The target is ATP synthase subunit delta from Atribacterota, possibly a single domain of it.

Target sequence: MRDREKVKVITPFPLTDEQKDILYSKLSRIIRGPFLLEEEIDPSLIGGVVILWGEILIDCSVKTQLERLKERILREGIPHVHGR

Starting antibody Fv, numbered sequentially along each chain: VH: QVQLVESGGGVVRPGRSLRLSCAASGFTFSYYNMNWVRQAPGKGLEWVAYIRSPSGKKYYRDSVKGRFTISRDDSKNTLYLQMNSLRTEDTAVYYCARDDLYTDIGDGIEIDNAVWGLGTTVTVSS VL: DIVMTQSPLSLSVTPGEPASISCRSSQSLAFFGIPDDLDWYLQKPGHSPQLLIYLASNRASGVPDRFSGSGSGTEYTLKISRVEAEDVGVYYCMQSLRARRTFGQGTKLEIK

In silico complex, binder last:
Amino acid sequence: MRDREKVKVITPFPLTDEQKDILYSKLSRIIRGPFLLEEEIDPSLIGGVVILWGEILIDCSVKTQLERLKERILREGIPHVHGR
Amino acid sequence: QVQLVESGGGVVRPGRSLRLSCAASGFTFSYYNMNWVRQAPGKGLEWVAYIRSPSGKKYYRDSVKGRFTISRDDSKNTLYLQMNSLRTEDTAVYYCARDDLYTDIGDGIEIDNAVWGLGTTVTVSS
Amino acid sequence: DIVMTQSPLSLSVTPGEPASISCRSSQSLAFFGIPDDLDWYLQKPGHSPQLLIYLASNRASGVPDRFSGSGSGTEYTLKISRVEAEDVGVYYCMQSLRARRTFGQGTKLEIK
């Protein structure tokens, strides 16, 4: 780990300062060491959030939740960091 | 072994000051956000203050804001609570707590448990 | 501040029987589909609090599988499938969605 890990946060709308505080607090519970949040806006998410942390993807978007309903019968047994 | 040890409690009169210390060992202290939590005799748990790492941003419950100051010295692995203008309502056991859960990076997530000290007693009485 | 309300405030349970404790928040703890920052602690007599459940439903390391947590949004439940003598103490829910953490009032569990 060089100086700080960069964590990209993709949301459908800009986060308020309060929402950024909450997000930082939630991520600081699971990310070891200091990190920088980089905010990105993608209206196509509809709702929720997508978090990119190195090669790890945490996808809590409404878009992905709808896709997961379609994929229940094809569920893989391999855990990756994504929404439940 | 992960450990938090509080010190600096005592018996004081209202209006006086105390400084609590919390010595941390067994983990990389500078990576963790830290809390002070208190418990009055026979009462429940009450959050007091929180400090983030590395920013040092500080948060306080309203009843102590302006009187208490949370701080940390990462080079000494120590958390502090400066308590000024003490009141009888501040009488409690004060715990130092790490309530953030860290994970190892990879396919699986391993969560460290939250860590609390044994507490130090502050009694404010006339 | 987010007010956390526990029910009941005390329980008296025969060993081997189940117990259930509820926790309600004054505001939703949901945040963009990320797991809720709702934790459960047990404070045994004379001890510091110890973590039982984190993120609403995950058991902390070393916690027996008779403990389970569930719920989302504003309502959460801690269940003990078969209460044992070592489970005596006070149970607290805590939210850490906000930097300004808040605890429930506590639920005292006693053996009958």

All structures and binding effects here are computed predictions, and none has been measured.

## Step 1: VH T103→Y

The VH T103→Y change is predicted to be neutral for binding. In CDR-H3, threonine only grazes target R32, whereas the larger tyrosine rests against it. The pose also shifts, so the ring's own contribution is hard to judge. The starting design stays.

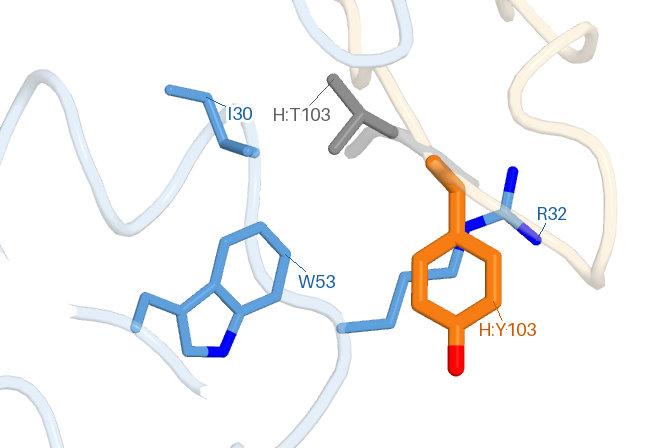
VH T103→Y near target I30, R32 and W53, with the old side chain gray, the new one orange and target residues blue. These views use one predicted model apiece and draw its polar contacts as dashes; the text counts only contacts that most of the models share.

## Step 2: VH G106→Y/VL L55→M

With VH G106→Y/VL L55→M, the modelled complex seems just as tightly bound. Neither glycine nor tyrosine at this CDR-H3 position holds a lasting contact, and in CDR-L2 methionine loses leucine's faint touch on target R29. VH Y102 settles against that arginine, with no net benefit. Neither change is kept.

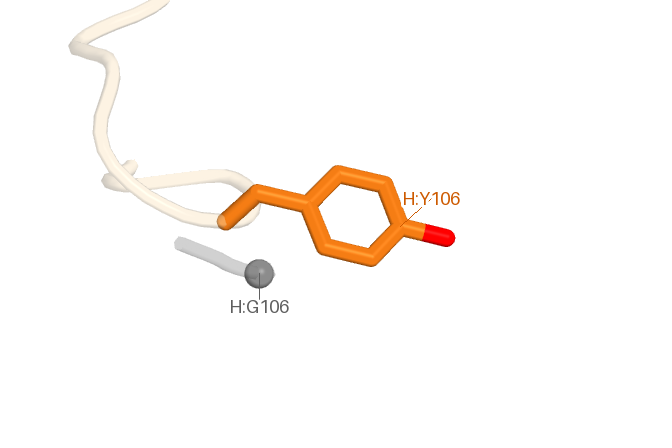
VH G106→Y, with no target residue close enough to draw.

## Step 3: VL F32→Q

The VL F32→Q variant is predicted to bind about the same. The CDR-L1 phenylalanine lies against target L15, Q19, G48 and V49. Glutamine keeps only V49, with which it makes a backbone-to-backbone hydrogen bond. The ring appears dispensable when its neighbours are intact, but the change is not carried forward.

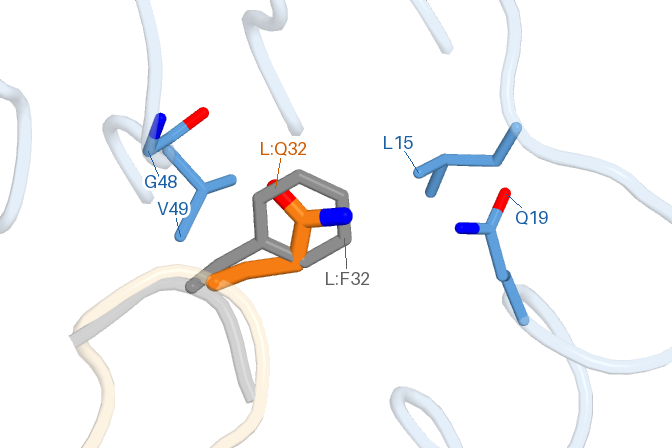
VL F32→Q beside target L15, Q19, G48 and V49.

## Step 4: VL D37→W

Swapping in VL D37→W is expected to leave a far weaker binder. The CDR-L1 aspartate forms salt bridges with target K26 and R29, while the tryptophan variant cannot be placed reliably on the target. Lost charge pairing, added bulk or both are the likely cause. Aspartate stays.

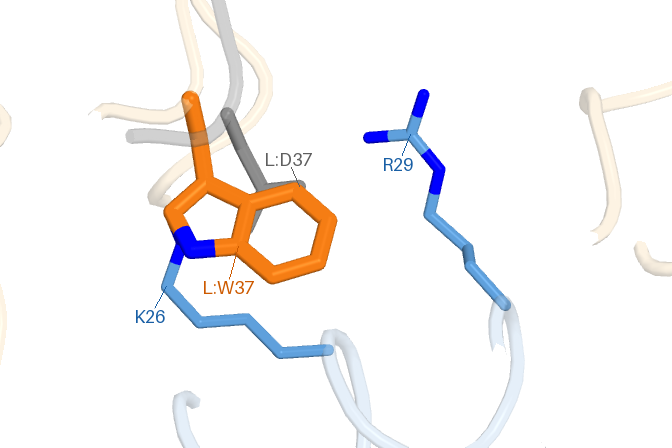
VL D37→W with target K26 and R29.

## Step 5: VH S55→D/VL I34→M

The computed outcome for VH S55→D/VL I34→M, against the best design so far, is a gain. In CDR-L1, isoleucine contacts target K26 and V49, and the longer, more flexible methionine also reaches L23 and C60. In CDR-H2, aspartate brushes target Y24 where serine had no stable partner, and VH P54 moves from target P34 to Y24.

Fuller hydrophobic packing by methionine is a plausible explanation, though neither change is tested alone. Both enter the best design so far.

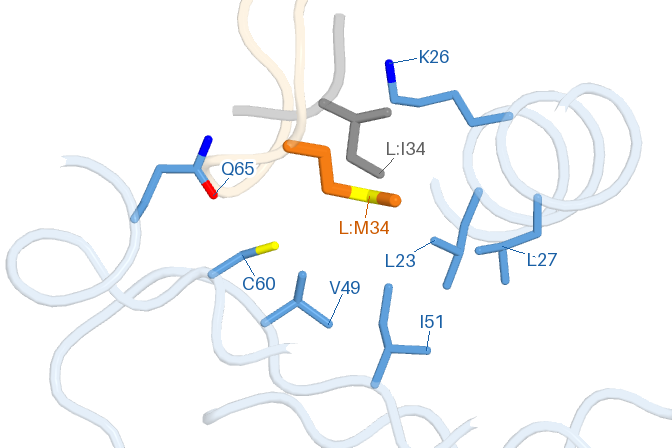
VL I34→M among target L23, K26, L27, V49, I51 and C60.

## Step 6: VL F31→G/F32→M

Consider VL F31→G/F32→M, which is predicted to worsen binding. VL F31 in CDR-L1 covers target helix residues Q19, I22, L23 and K26, and glycine leaves only a trace of contact with K26. The neighbouring methionine meets target Q19, L23 and V49, but lacks the old ring's reach to L15 and G48 and the backbone bond to V49. VL M34 also loses target L23.

Since VL F32 tolerates glutamine in step 3, removing the VL F31 ring is the likelier cause. The pair is dropped.

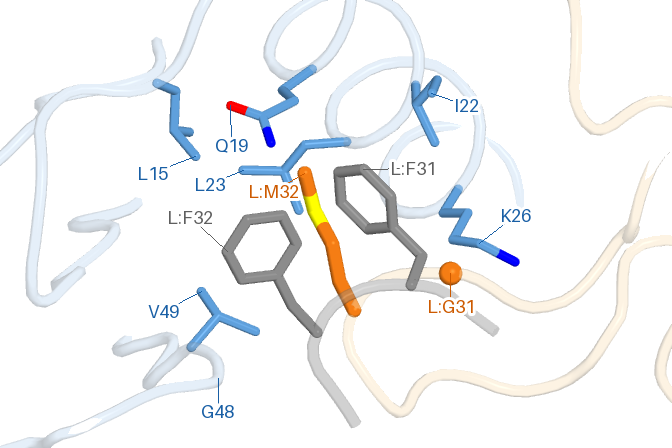
VL F31→G/F32→M with target L15, Q19, I22, L23, K26 and V49.

## Step 7: VL R59→N

The VL R59→N change is neutral for modelled binding. Neither residue at this CDR-L2 position engages the target steadily, which probably explains why losing the charge matters little. VH R52 no longer leans on target S25, at no evident cost. Arginine stays.

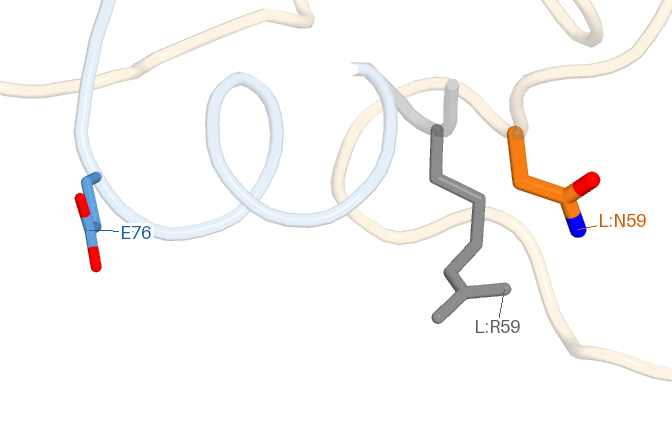
VL R59→N with target E76.

## Step 8: VL F32→H/A99→Q

With VL F32→H/A99→Q, the predicted complex seems as tightly bound as before. Histidine preserves phenylalanine's contacts with target L15, G48 and V49, including the backbone bond, but not Q19. In CDR-L3, alanine only skims target S25, whereas glutamine hydrogen-bonds to D21 and S25. Meanwhile VL L97 and R98 come away from target I22, so lost packing may offset the polar gains. Neither change is kept.

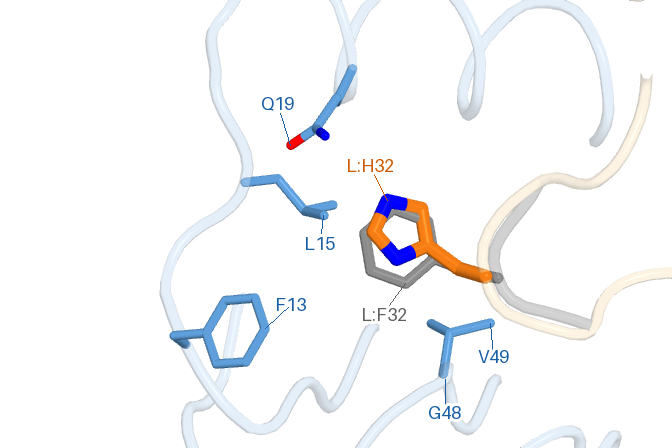
VL F32→H beside target F13, L15, Q19, G48 and V49.

## Step 9: VL F31→V/F32→S

The VL F31→V/F32→S variant is predicted to bind far worse. The phenylalanines span the target helix from Q19 to K26 and loop residues L15, G48 and V49. With valine and serine, no dependable binding arrangement emerges. As in step 6, both rings are gone, and the smaller replacements probably cannot cover this largely hydrophobic surface. The phenylalanines stay.

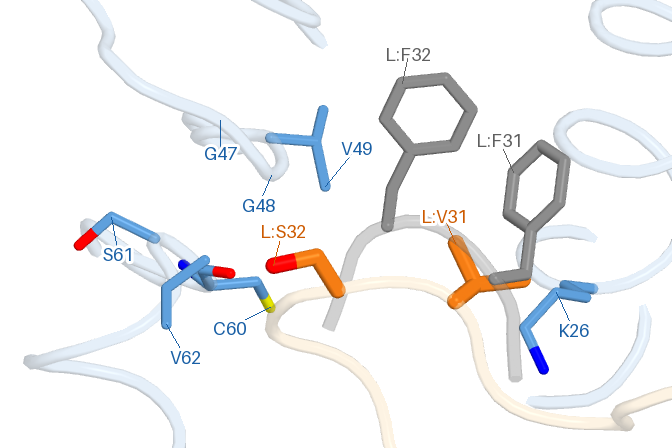
VL F31→V/F32→S laid onto the earlier design's pose, near target K26, G47, G48, V49 and C60.

## Step 10: VH N33→Q

Swapping in VH N33→Q is expected to leave an equally good binder. The CDR-H1 asparagine hydrogen-bonds to target S28. Glutamine, one carbon longer, bonds to that serine's backbone and rests against it, while VH D55 closes in on target Y24. Either amide seems to serve, and asparagine stays.

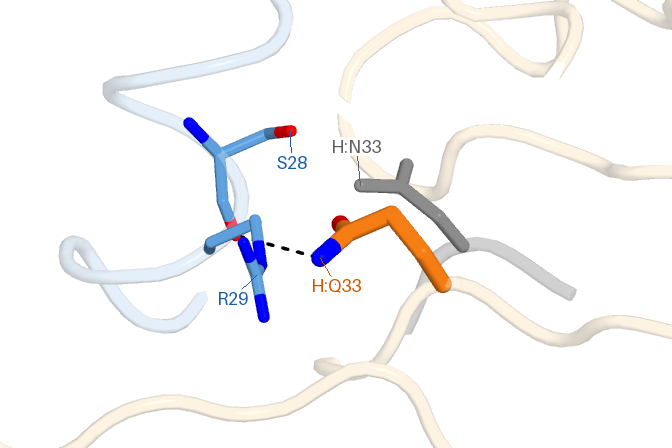
VH N33→Q next to target S28 and R29.

## Step 11: VH D99→N/Y102→A

The computed outcome for VH D99→N/Y102→A, against the best design so far, is a wash. In CDR-H3, VH residue 99 bonds to target R29 through its own backbone, and asparagine preserves this. Alanine trades tyrosine's packing against target R32 for glancing contact with R29, I30 and R32, and VL M34 loses target C60. The tyrosine ring appears inessential here. The pair is not kept.

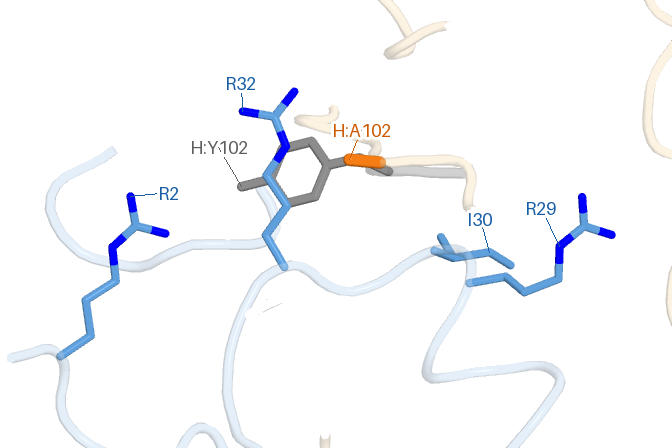
VH Y102→A with target R2, R29, I30 and R32.

## Step 12: VL G33→R

Consider VL G33→R, which is predicted to leave binding about where it is. Glycine in CDR-L1 scarcely reaches target C60 and Q65, while arginine lies along C60 and V62. VH D104 also picks up a salt bridge to target R32. The contacts do not explain the lack of improvement, and glycine stays.

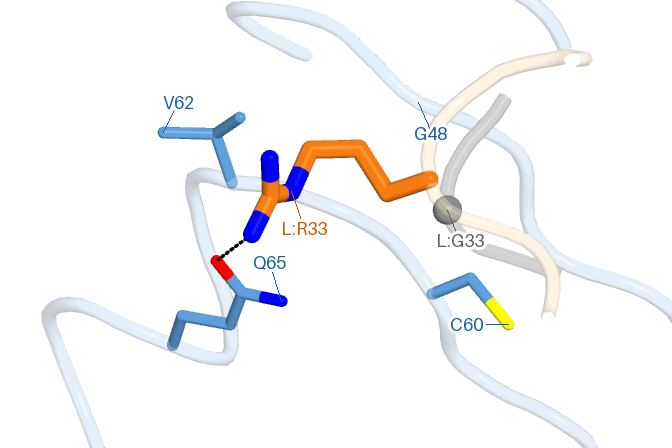
VL G33→R near target G48, C60, V62 and Q65.

## Step 13: VH Y102→I/VL A99→I

The VH Y102→I/VL A99→I change hurts predicted binding. The CDR-H3 isoleucine gives up tyrosine's contact with target R32 and only grazes R29 and I30. The CDR-L3 isoleucine sits loosely by target D21 and S25, where alanine just skims S25. VH R52 loses its hold on target S25 and its hydrogen bond to the D21 backbone, although VH P54 regains target P34.

Earlier variants tolerate alanine at VH 102 and glutamine at VL 99, so a branched, nonpolar side chain may be the problem at either site. The effects cannot be separated, and both changes are dropped.

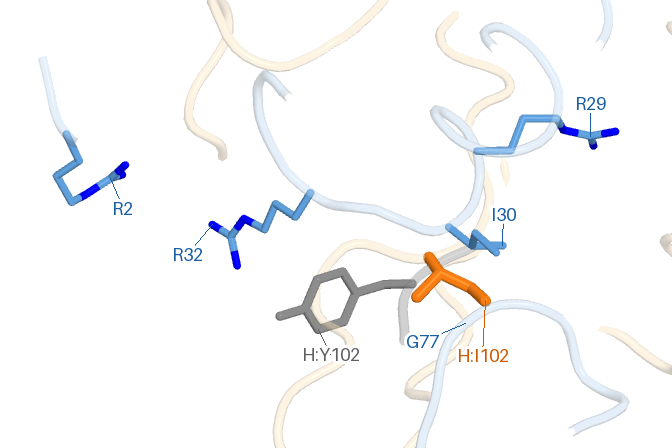
VH Y102→I with target R2, R29, I30, R32 and G77.

## Step 14: VH Y31→F

With VH Y31→F, the modelled complex seems no tighter or looser. Both rings at this CDR-H1 position lie against target R32, and phenylalanine also meets G33. The hydroxyl apparently contributes little. Tyrosine stays.

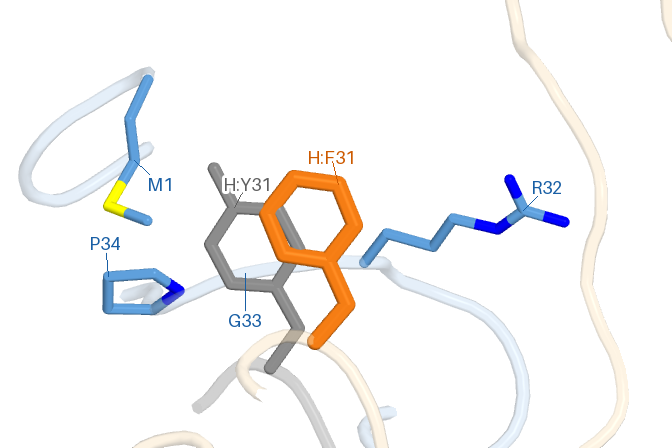
VH Y31→F beside target M1, R32, G33 and P34.

## Step 15: VL R59→S/R98→Y

The VL R59→S/R98→Y variant is predicted to bind about as well. VL position 59 again has no lasting contact before or after. In CDR-L3, tyrosine retains arginine's packing against target I22 but forfeits the salt bridge to E18, and VL M34 loses target C60. That salt bridge seems expendable, perhaps because water competes for its charges. Neither change is kept.

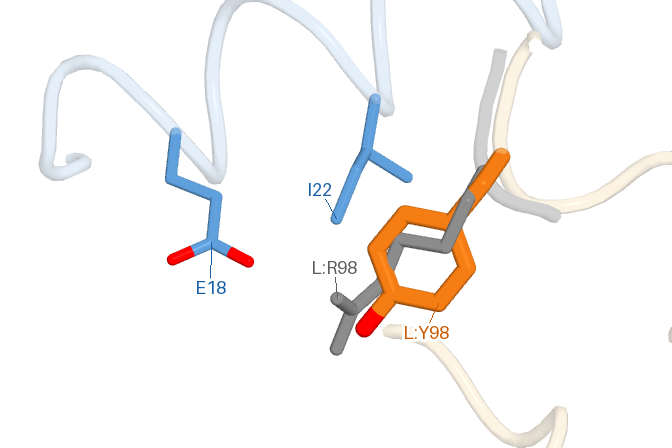
VL R98→Y with target E18 and I22.

## Step 16: VH D104→I

Swapping in VH D104→I is expected to leave a far stronger binder. The CDR-H3 aspartate pairs with target R32 in the starting design but has no steady partner in the best design so far. Isoleucine nestles against target I30 on the helix and strand residues I56 and I58. Burying a nonpolar side chain in this cluster, which would suit a carboxylate poorly, probably drives the gain.

The surrounding loop adjusts too. VH L101 gains contact with target I30, and VH D100 trades packing against target R29 for a salt bridge. VH D99 loses its backbone bond to that arginine, and VH I105 leaves target W53. The change is kept.

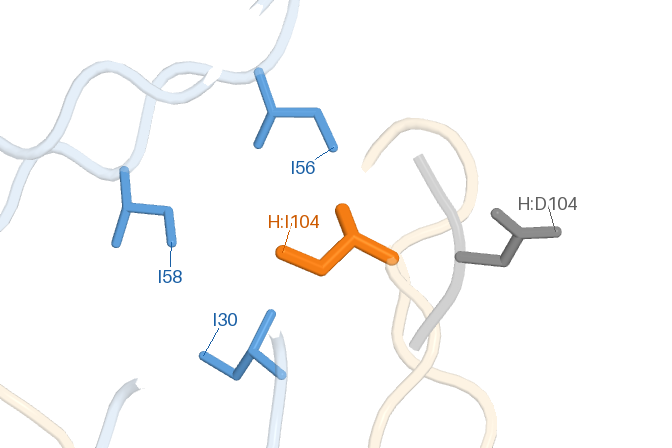
VH D104→I with target I30, I56 and I58, the old binder laid onto the new pose.

## Final design

The best design overall carries VH S55→D/VH D104→I/VL I34→M. It is predicted to bind far better than the start, with moderate confidence in the modelled interface.

Final sequence: VH: QVQLVESGGGVVRPGRSLRLSCAASGFTFSYYNMNWVRQAPGKGLEWVAYIRSPDGKKYYRDSVKGRFTISRDDSKNTLYLQMNSLRTEDTAVYYCARDDLYTIIGDGIEIDNAVWGLGTTVTVSS VL: DIVMTQSPLSLSVTPGEPASISCRSSQSLAFFGMPDDLDWYLQKPGHSPQLLIYLASNRASGVPDRFSGSGSGTEYTLKISRVEAEDVGVYYCMQSLRARRTFGQGTKLEIK

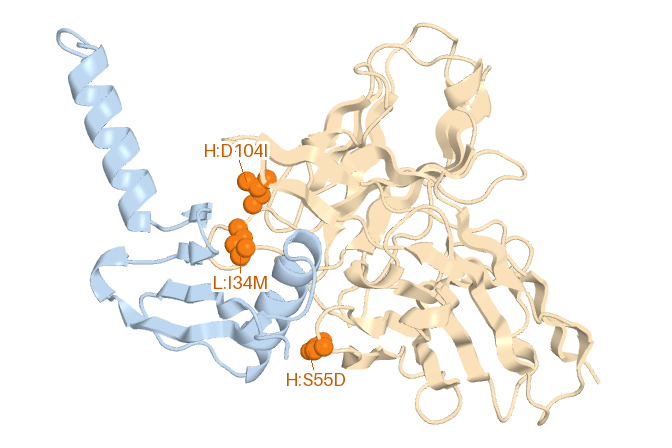
The whole final complex, target pale blue and binder pale orange, with side chains that differ from the start as orange spheres.

## What this target wants

The predictions favor hydrophobic coverage of two patches. Target I30, I56 and I58 suit isoleucine at VH 104. The surface around target I22, L23 and V49 suits a bulky CDR-L1, probably with a ring at VL 31 and methionine at VL 34, though the latter's gain is seen only alongside VH D55.

They also favor acidic partners for target K26 and R29, notably VL D37, with VL D39 and VH D100 also pairing with R29. The polar network from VH R52, K57 and Y59 to target D21, and from VH R52 to target S25, looks worth preserving, although those binder residues are never varied.

The changes to avoid are tryptophan at VL 37, removing the rings at VL 31 and 32 together, and paired isoleucines at VH 102 and VL 99. VH 31, 33 and 103 and VL 32, 33 and 59 each accept the single changes tried, but extra contacts at such positions bring no predicted gain.